User: The target is a DUF488 domain-containing protein from unclassified Candidatus Bathyarchaeota: MRQTTVWTVGHSNTSIEKFLALLSEHNIEVLVDIRSFPTSKIEHFKREKMENWLPEHGVEYVWLGKELGGYRRGGYEAHMETDLFREGVEKLLDHAMERRVCVMCMEKNPKYCHRRFLTAYLERRCVEVIHILEKGQVGLMKFKGII

The starting design is a 71-residue minibinder: QYFNYDEVREVFEEQLEALAKNGLPPKLYKKGKKLLEKGKPEEFHLLMQDEGLDFVRSLIKKNPDYAHYFQ

The predicted pose of the binder on its target:
């Protein structure tokens, strides 16, 4: 049985060039945007822009903010008990079984965003999670260290 | 549109009140409240990701459970 791997990244205020270098370093083929509001003060991180420039560089863009995004009534862990969340995870893993997939939100550090809960869920399902932090730097940050 | 407006507004109102109880600067509270009252949840989201960012990060650092409600 092959180990399924999911990378994660926070877009922060990085340039397109730096962001693409982060993805290229890990040969990312699909970017999965898990922002409930896929918009930003930074123009090139708006969904409608990313849908254009990511494919121009060989990376598919997929928005799963409806299923996996934050800002949930009762909090994200309550959302994780829903069929919608499970549907989103299955869509994510369908991509990840075939291609190198990176999930994206805004925060560079996963502990400041809902992706820390999503990635803990993935790890409990035996998915390897690799956090892309900076060029040449990765984190295998396990959820258990956040208390 | 990504969410039902009423559901999004309720989530953001709950978040804003929790931030206020935890010491959110009054000027930022008033800005956020006005945006929600005007039905502008996207602008509220962007406000908190800009002017509110450091405060929200400090709150999550002190109490990780708040990451359920933000970011």
């Amino acid at each position: 049985m092959r180990q399924t791997t999911v990378w994660t990244v926070g877009h922060s205020n990085t340039s397109i060039e730096k962001f693409l270098a982060l993805l290229s370093e890990h040969n990312i083929e699909v970017l999965v945007d898990i922002r409930s509001f896929p918009t930003s003060k930074i123009e090139h991180f708006k969904r409608e822009k990313m849908e254009n420039w990511l494919p121009e560089h060989g990376v598919e863009y997929v928005w799963l903010g409806k299923e996996l995004g934050g800002y949930r009534r009762g909090g994200y862990e309550a959302h994780m008990e829903t069929d919608l969340f499970r549907e989103g995870v299955e869509k994510l893993l369908d991509h990840a079984m075939e291609r190198r997939v990176c999930v994206m939100c805004m925060e560079k550090n996963p502990k400041y965003c809902h992706r820390r809960f999503l990635t803990a869920y993935l790890e409990r399902r035996c998915v390897e999670v690799i956090h892309i932090l900076e060029k040449g730097q990765v984190g295998l940050m396990k959820f258990k260290g956040i208390i | 549109q990504y969410f039902n407006y009423d559901e999004v507004r309720e989530v953001f109102e709950e978040q804003l009140e929790a931030l206020a109880k935890n010491g959110l600067p009054p000027k930022l509270y008033k800005k956020g409240k006005k945006l929600l009252e005007k039905g502008k949840p996207e602008e509220f989201h962007l406000l908190m990701q800009d002017e509110g960012l450091d405060f929200v990060r400090s709150l999550i650092k002190k109490n990780p459970d708040y990451a359920h409600y933000f970011q």

How does it sit on the target?

Advisor: Binder helix 1 lies against target Phe37, Tyr71, Arg72 and Arg73. Helix 3 shares those two aromatic rings, reaches target Met106 and Tyr112, and forms salt bridges with target Lys41 and Glu107. Helix 4 and the tail meet the target around Gly75 to Glu77 and Cys113 to Phe117. All structures and binding outcomes here are computed, not measured.

User: Binder Glu10 forms a salt bridge with target Arg73. What does Glu10Asp do?

Advisor: Predicted binding is unchanged, so the starting design remains the reference, the best so far and the basis for the next candidate. Aspartate keeps the salt bridge, suggesting that either length of acid serves.

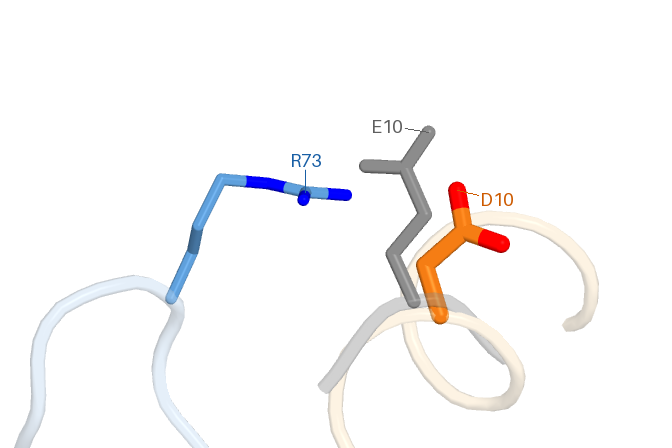
Glu10Asp beside target Arg73, with the old side chain gray, the new one orange and target residues blue. In every panel, a dashed line is a polar contact in that particular model; the description keeps to bonds found in a majority of the models.

User: What about Asp50Trp, replacing the acid paired with target Lys41?

Advisor: It ranks about the same and is not kept. Tryptophan rests against target Lys41 and Ile42, and that packing may offset the lost salt bridge.

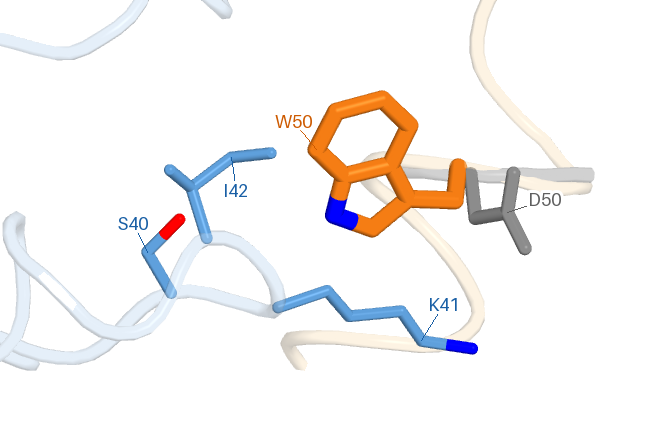
Asp50Trp with target Ser40, Lys41 and Ile42.

User: Binder Val8 touches target Phe37. How does Val8Ile fare?

Advisor: It ranks better and becomes the reference. Isoleucine still touches Phe37, while binder Gln71 gains a backbone hydrogen bond with target Tyr71. The extra carbon may give a snugger fit against the ring.

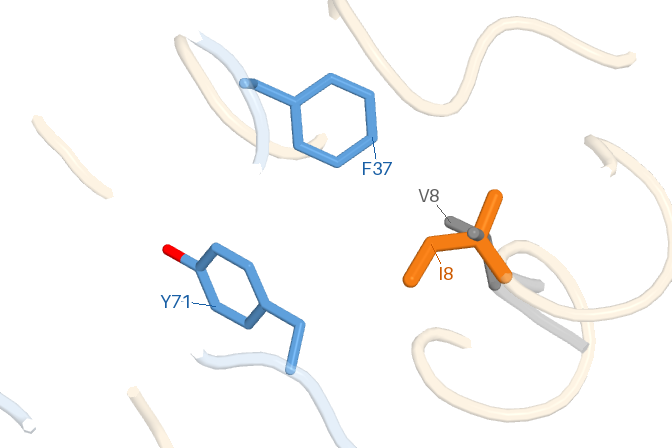
Val8Ile with target Phe37 and Tyr71.

User: And Ile8Met with His45Ala? Both old residues contact target Phe37, and the histidine also hydrogen-bonds to target Tyr71.

Advisor: Predicted binding holds level, and the reference stays. Both new residues contact both rings, and binder Gln49 now hydrogen-bonds to target Tyr71, possibly standing in for the histidine.

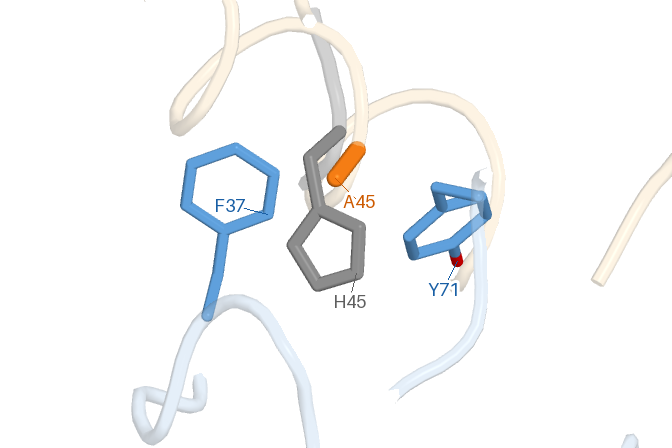
His45Ala with target Phe37 and Tyr71.

User: What happens with Phe12Tyr, Pro64Glu and His68Ile together?

Advisor: In the reference, binder Phe12 lies against target Phe37 and Tyr71, the Pro64 backbone hydrogen-bonds to target Arg116, and His68 bonds to the backbone of target Tyr76 and Glu77. The candidate ranks far worse and is dropped. It cannot be placed reliably on the target, so there are no contacts to show which substitution is responsible.

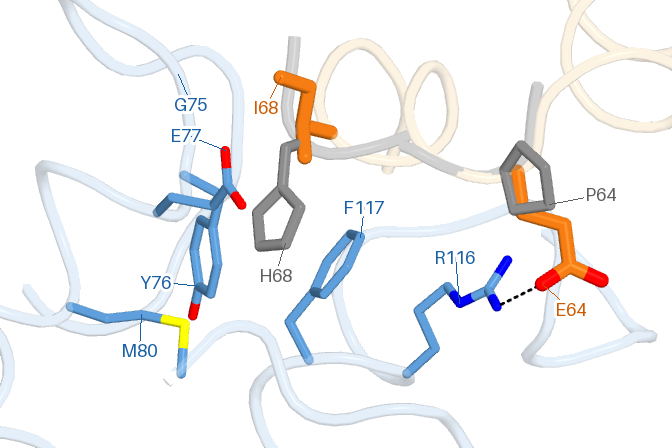
His68Ile and Pro64Glu with target Tyr76, Glu77, Arg116 and Phe117.

User: How about Tyr2Arg, Ile8Glu and Glu14Pro? The tyrosine touches target Pro38 and Trp63, the isoleucine touches target Phe37, and the glutamate pairs with target Arg73.

Advisor: The ranking hardly moves, and none is retained. Binder Arg2 sits against the like-charged target Arg72, while positions 8 and 14 make no lasting contact. New packing, from binder Gln15 to target Tyr71 and binder Pro41 to target Phe37, may compensate.

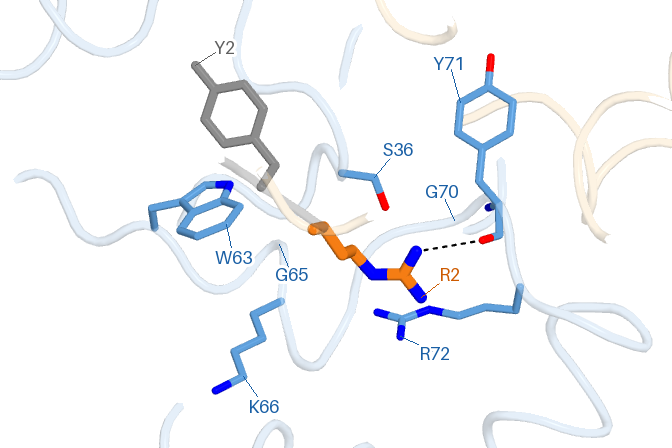
Tyr2Arg with target Trp63, Tyr71 and Arg72.

User: Binder Arg57 pairs with target Glu107 and touches Tyr112, while binder Gln71 hydrogen-bonds to the backbone of target Tyr71 and Tyr112. What of Arg57Phe with Gln71Phe?

Advisor: Predicted binding is weaker, so the reference stands. Binder Phe57 touches Glu107 but has no charge to pair with it. Binder Phe71 contacts target Met106, Tyr112 and Cys113, and its backbone bonds to His114. The added packing may not repay the lost polar contacts, though neither substitution is isolated.

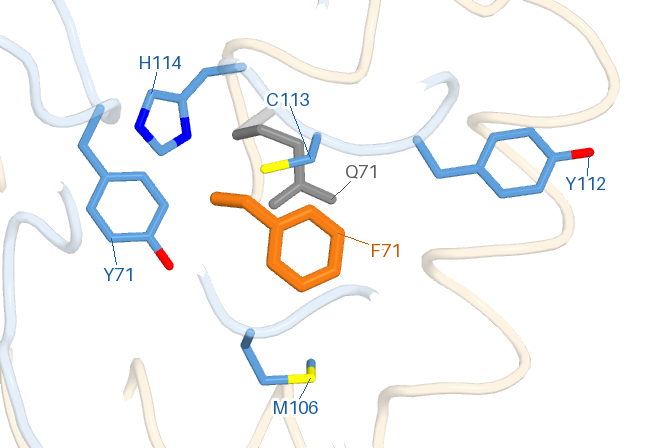
Gln71Phe with target Tyr71, Met106, Tyr112, Cys113 and His114.

User: Binder Leu53 rests on target Met106. What does Leu53Glu do?

Advisor: It ranks worse and is set aside. Glutamate forms a salt bridge with target Lys41 instead, while binder Ile8 and Phe12 lose target Phe37 and binder Gln49 loses Met106. A charge here appears to disturb nonpolar packing that is worth more than the new ion pair.

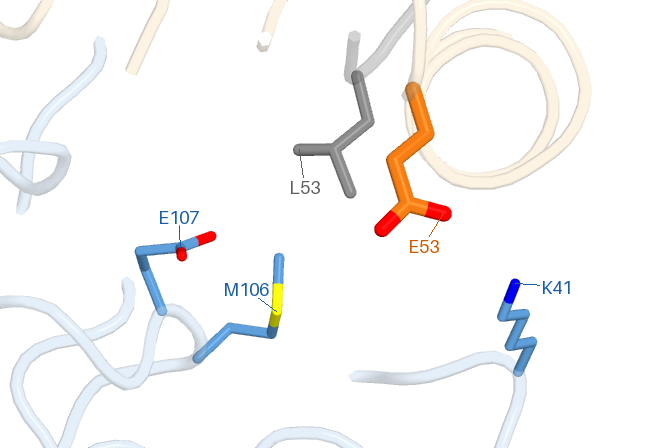
Leu53Glu with target Lys41, Met106 and Glu107.

User: And Gln15Tyr, where the glutamine only grazes target Tyr71?

Advisor: Predicted binding is unchanged, as is the reference. The new ring finds no consistent partner, which probably explains why it adds nothing.

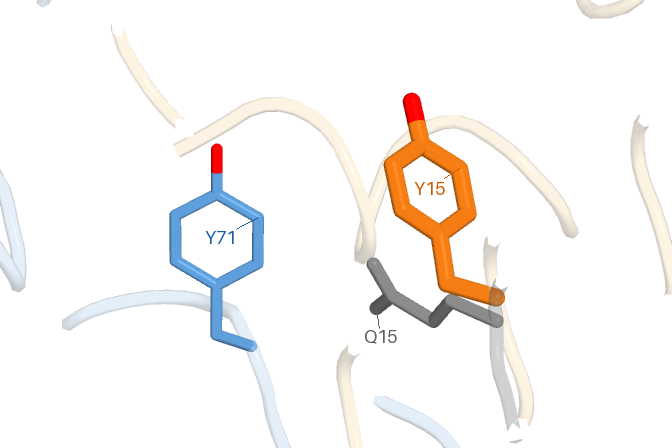
Gln15Tyr with target Tyr71.

User: Binder Val11 sits against target Tyr71, Arg72 and Arg73. How does Val11Glu compare?

Advisor: It ranks about level and is not adopted. Glutamate merely brushes Tyr71 and Arg73, and binder Glu10 loses its salt bridge. Gains elsewhere, including binder Tyr5 against target Phe37, may balance this.

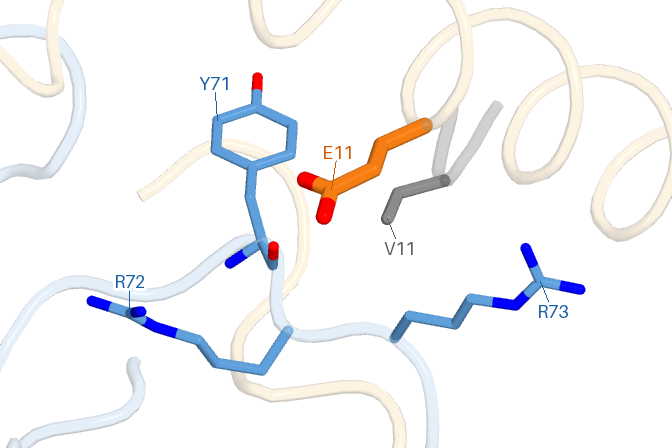
Val11Glu with target Tyr71, Arg72 and Arg73.

User: What about Tyr2Leu, removing the ring that lies on target Pro38 and Trp63?

Advisor: There is no real change in predicted binding, so the tyrosine stays. Leucine only just reaches Trp63, suggesting that the ring's contacts contribute little.

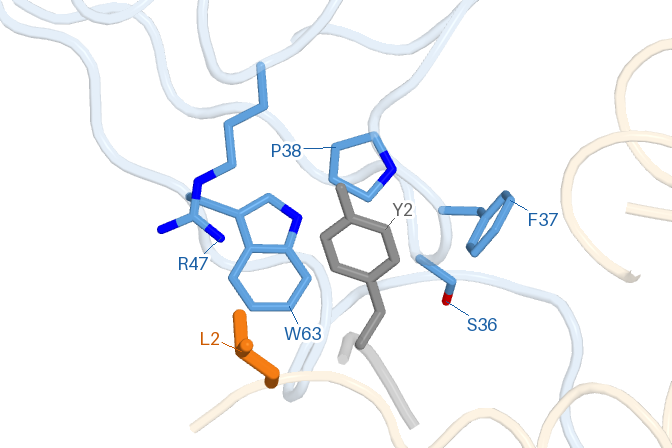
Tyr2Leu with target Phe37, Pro38 and Trp63.

User: Binder Phe70 makes glancing contact with target Tyr71. What does Phe70Ile give?

Advisor: Predicted binding is improved, making this the reference. Isoleucine settles against target Glu107 and Cys113 and forms a backbone hydrogen bond with His114. The smaller, branched side chain seems to let the tail reseat, although binder Pro64 and His68 give up backbone hydrogen bonds.

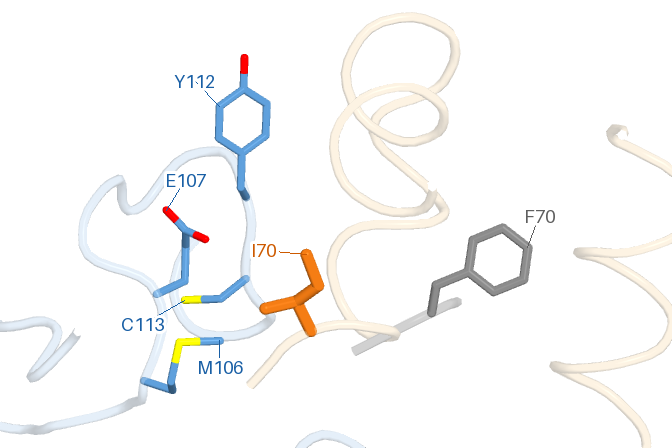
Phe70Ile with target Met106, Glu107, Tyr112 and Cys113, the old binder overlaid on the new pose.

User: And Ile8Trp, Phe12Trp and Gln49Phe? The isoleucine now touches target Tyr71, the phenylalanine target Phe37 and Tyr71, and the glutamine target Met106.

Advisor: This candidate ranks far worse and is discarded. No dependable bound arrangement emerges. Three larger side chains may overcrowd the interface, but their effects cannot be separated.

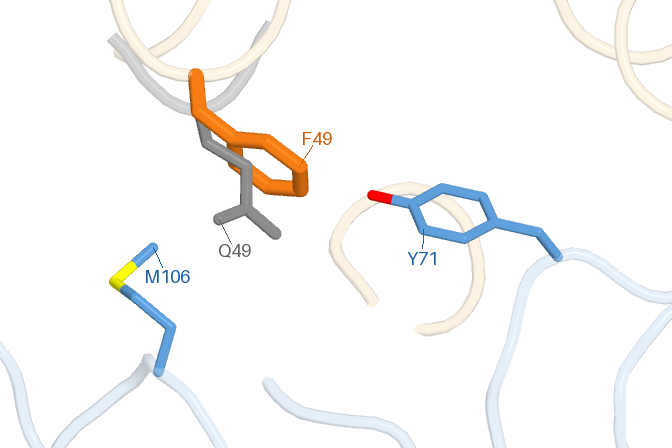
Gln49Phe with target Tyr71 and Met106.

User: Binder Asp50 still pairs with target Lys41, and binder His68 lies on target Gly75 and Tyr76. How do Asp50Phe and His68Gln fare?

Advisor: Predicted binding is reduced, and neither is kept. Phenylalanine touches Lys41 without a salt bridge, glutamine touches Gly75 and bonds to the Tyr76 backbone, and binder Ala67 loses target Cys113. Since Asp50Trp gives up the same salt bridge without penalty, that loss alone is an incomplete explanation.

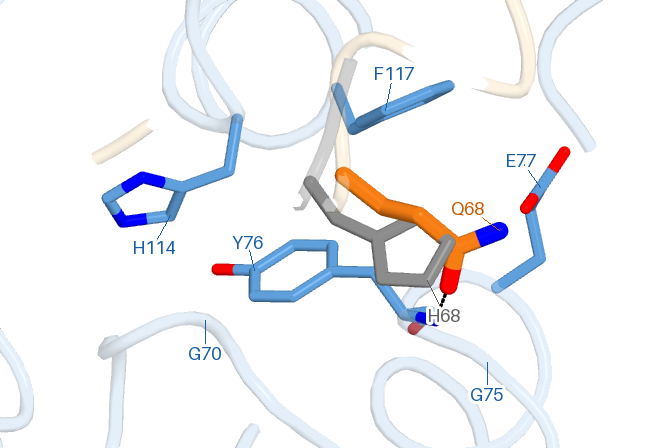
His68Gln with target Gly75, Tyr76 and Glu77.

User: What comes of Glu14Gln, Gln49Trp and Ile70Trp?

Advisor: Beforehand, binder Glu14 bonds to the backbone of target Gly74, Gln49 touches target Met106, and Ile70 meets target Glu107, Cys113 and His114. Predicted binding is much weaker, so the reference holds. Binder Trp49 bonds to target Tyr71 and contacts Met106 and Glu107, but binder Gln14 has no stable partner and Trp70 only skims target Tyr71. The large ring at 70 may unseat the tail, though the other substitutions could contribute.

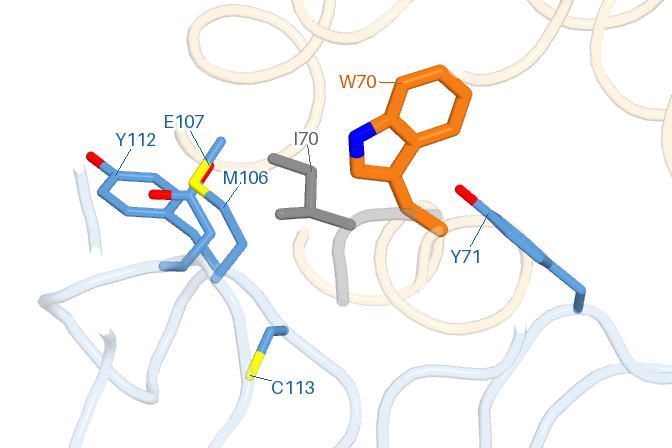
Ile70Trp with target Tyr71, Glu107 and Cys113.

User: How about Phe3Pro with His68Gly? The phenylalanine currently touches target Ser36, and the histidine target Gly75 and Tyr76.

Advisor: The pair ranks better, and both enter the reference. Proline lies against target Phe37 and Pro38, while glycine lightly contacts target Gly70, Tyr71, His114 and Phe117. Binder Tyr5 gains target Phe37, and binder Arg57 regains target Tyr112. Proline may steady the opening loop and glycine may give helix 4 room, but neither can be credited alone.

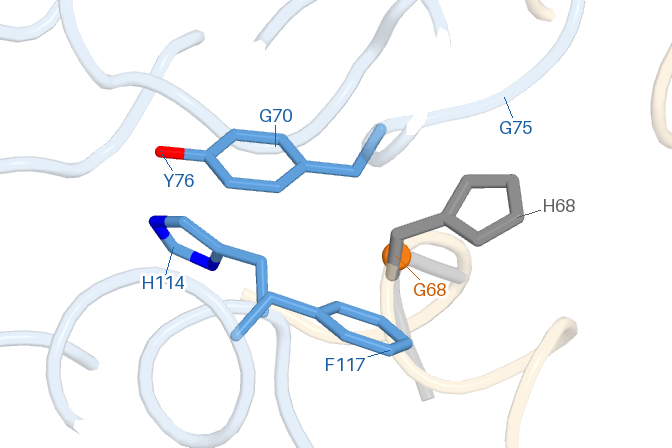
His68Gly with target Gly70, Gly75, Tyr76, His114 and Phe117.

User: Binder Ile60 rests on target Tyr112, and binder Tyr69 grazes target Tyr71. What do Ile60Val and Tyr69Met do?

Advisor: They rank worse, leaving the reference in place. Both positions keep their partners, while binder Pro3 loses target Phe37 and some contacts form elsewhere. Valine may cover Tyr112 less fully, but the contacts give no clear explanation.

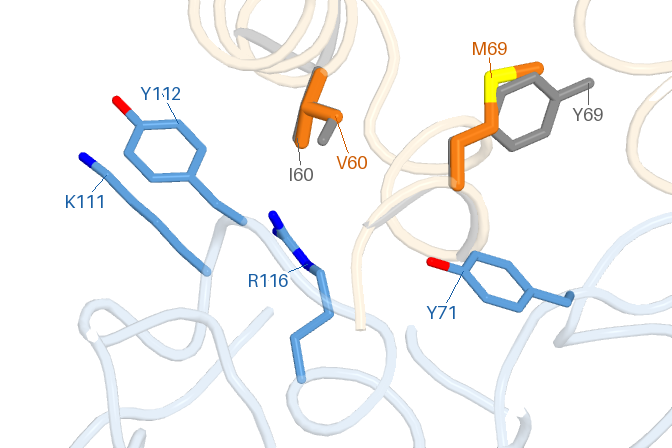
Ile60Val and Tyr69Met with target Tyr71, Lys111, Tyr112 and Arg116.

User: And Tyr5Pro, Asp65Lys and Tyr69Met? Binder Tyr5 touches target Phe37, Asp65 sits near the like-charged target Glu77, and Tyr69 brushes target Tyr71.

Advisor: Predicted binding is stronger, and this candidate becomes the reference. Proline makes no persistent contact, lysine lightly meets target Glu77 and Phe117, and methionine still only brushes Tyr71. Relief of repulsion between the acids is a plausible reason, though it is not isolated. Tyr69Met occurs in both a worse and a better candidate, so its own effect is unclear.

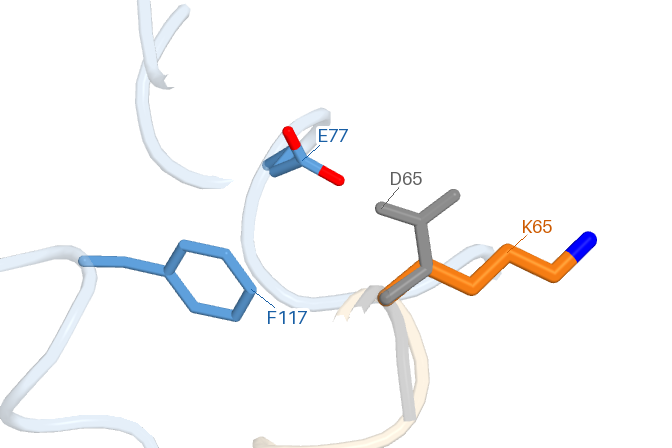
Asp65Lys with target Glu77 and Phe117.

User: Which design is best overall?

Advisor: It carries Phe3Pro, Tyr5Pro, Val8Ile, Asp65Lys, His68Gly, Tyr69Met and Phe70Ile: QYPNPDEIREVFEEQLEALAKNGLPPKLYKKGKKLLEKGKPEEFHLLMQDEGLDFVRSLIKKNPKYAGMIQ

It ranks far better than the start, and its interface is predicted with confidence.

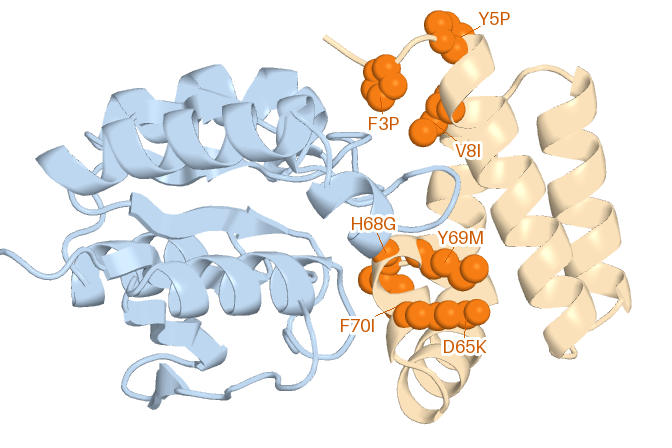
The whole final complex, with the target pale blue, the binder pale orange and side chains that differ from the start as orange spheres.

User: What does this target want from a binder?

Advisor: The predictions favor closely fitted nonpolar packing. Binder Ile8, Val11, Phe12 and His45 cover the patch formed by target Phe37 and Tyr71, binder Gln49 and Leu53 cover target Met106, and binder Ile60 meets target Tyr112. Isoleucine at 8 and at 70 has the clearest support, since each improves predicted binding as a single substitution.

Around that packing, the favored design matches charges: binder Glu10 with target Arg73, Asp50 with target Lys41, and Arg57 with target Glu107, although the first two pairs can be lost in candidates that rank level. It also holds its C-terminal end close, with backbone hydrogen bonds from binder Ala67 to target His114 and from binder Gln71 to target Met106 and Glu107. Proline at 3, lysine at 65 and glycine at 68 are favored only as parts of combinations, while binder positions 2 and 15 appear tolerant.

The predictions argue against an acid at binder position 53 and, less certainly, an acid at 65 or a bulky ring at 70. They also disfavor phenylalanine at both 57 and 71, and large aromatics crowded into 8, 12 and 49 together.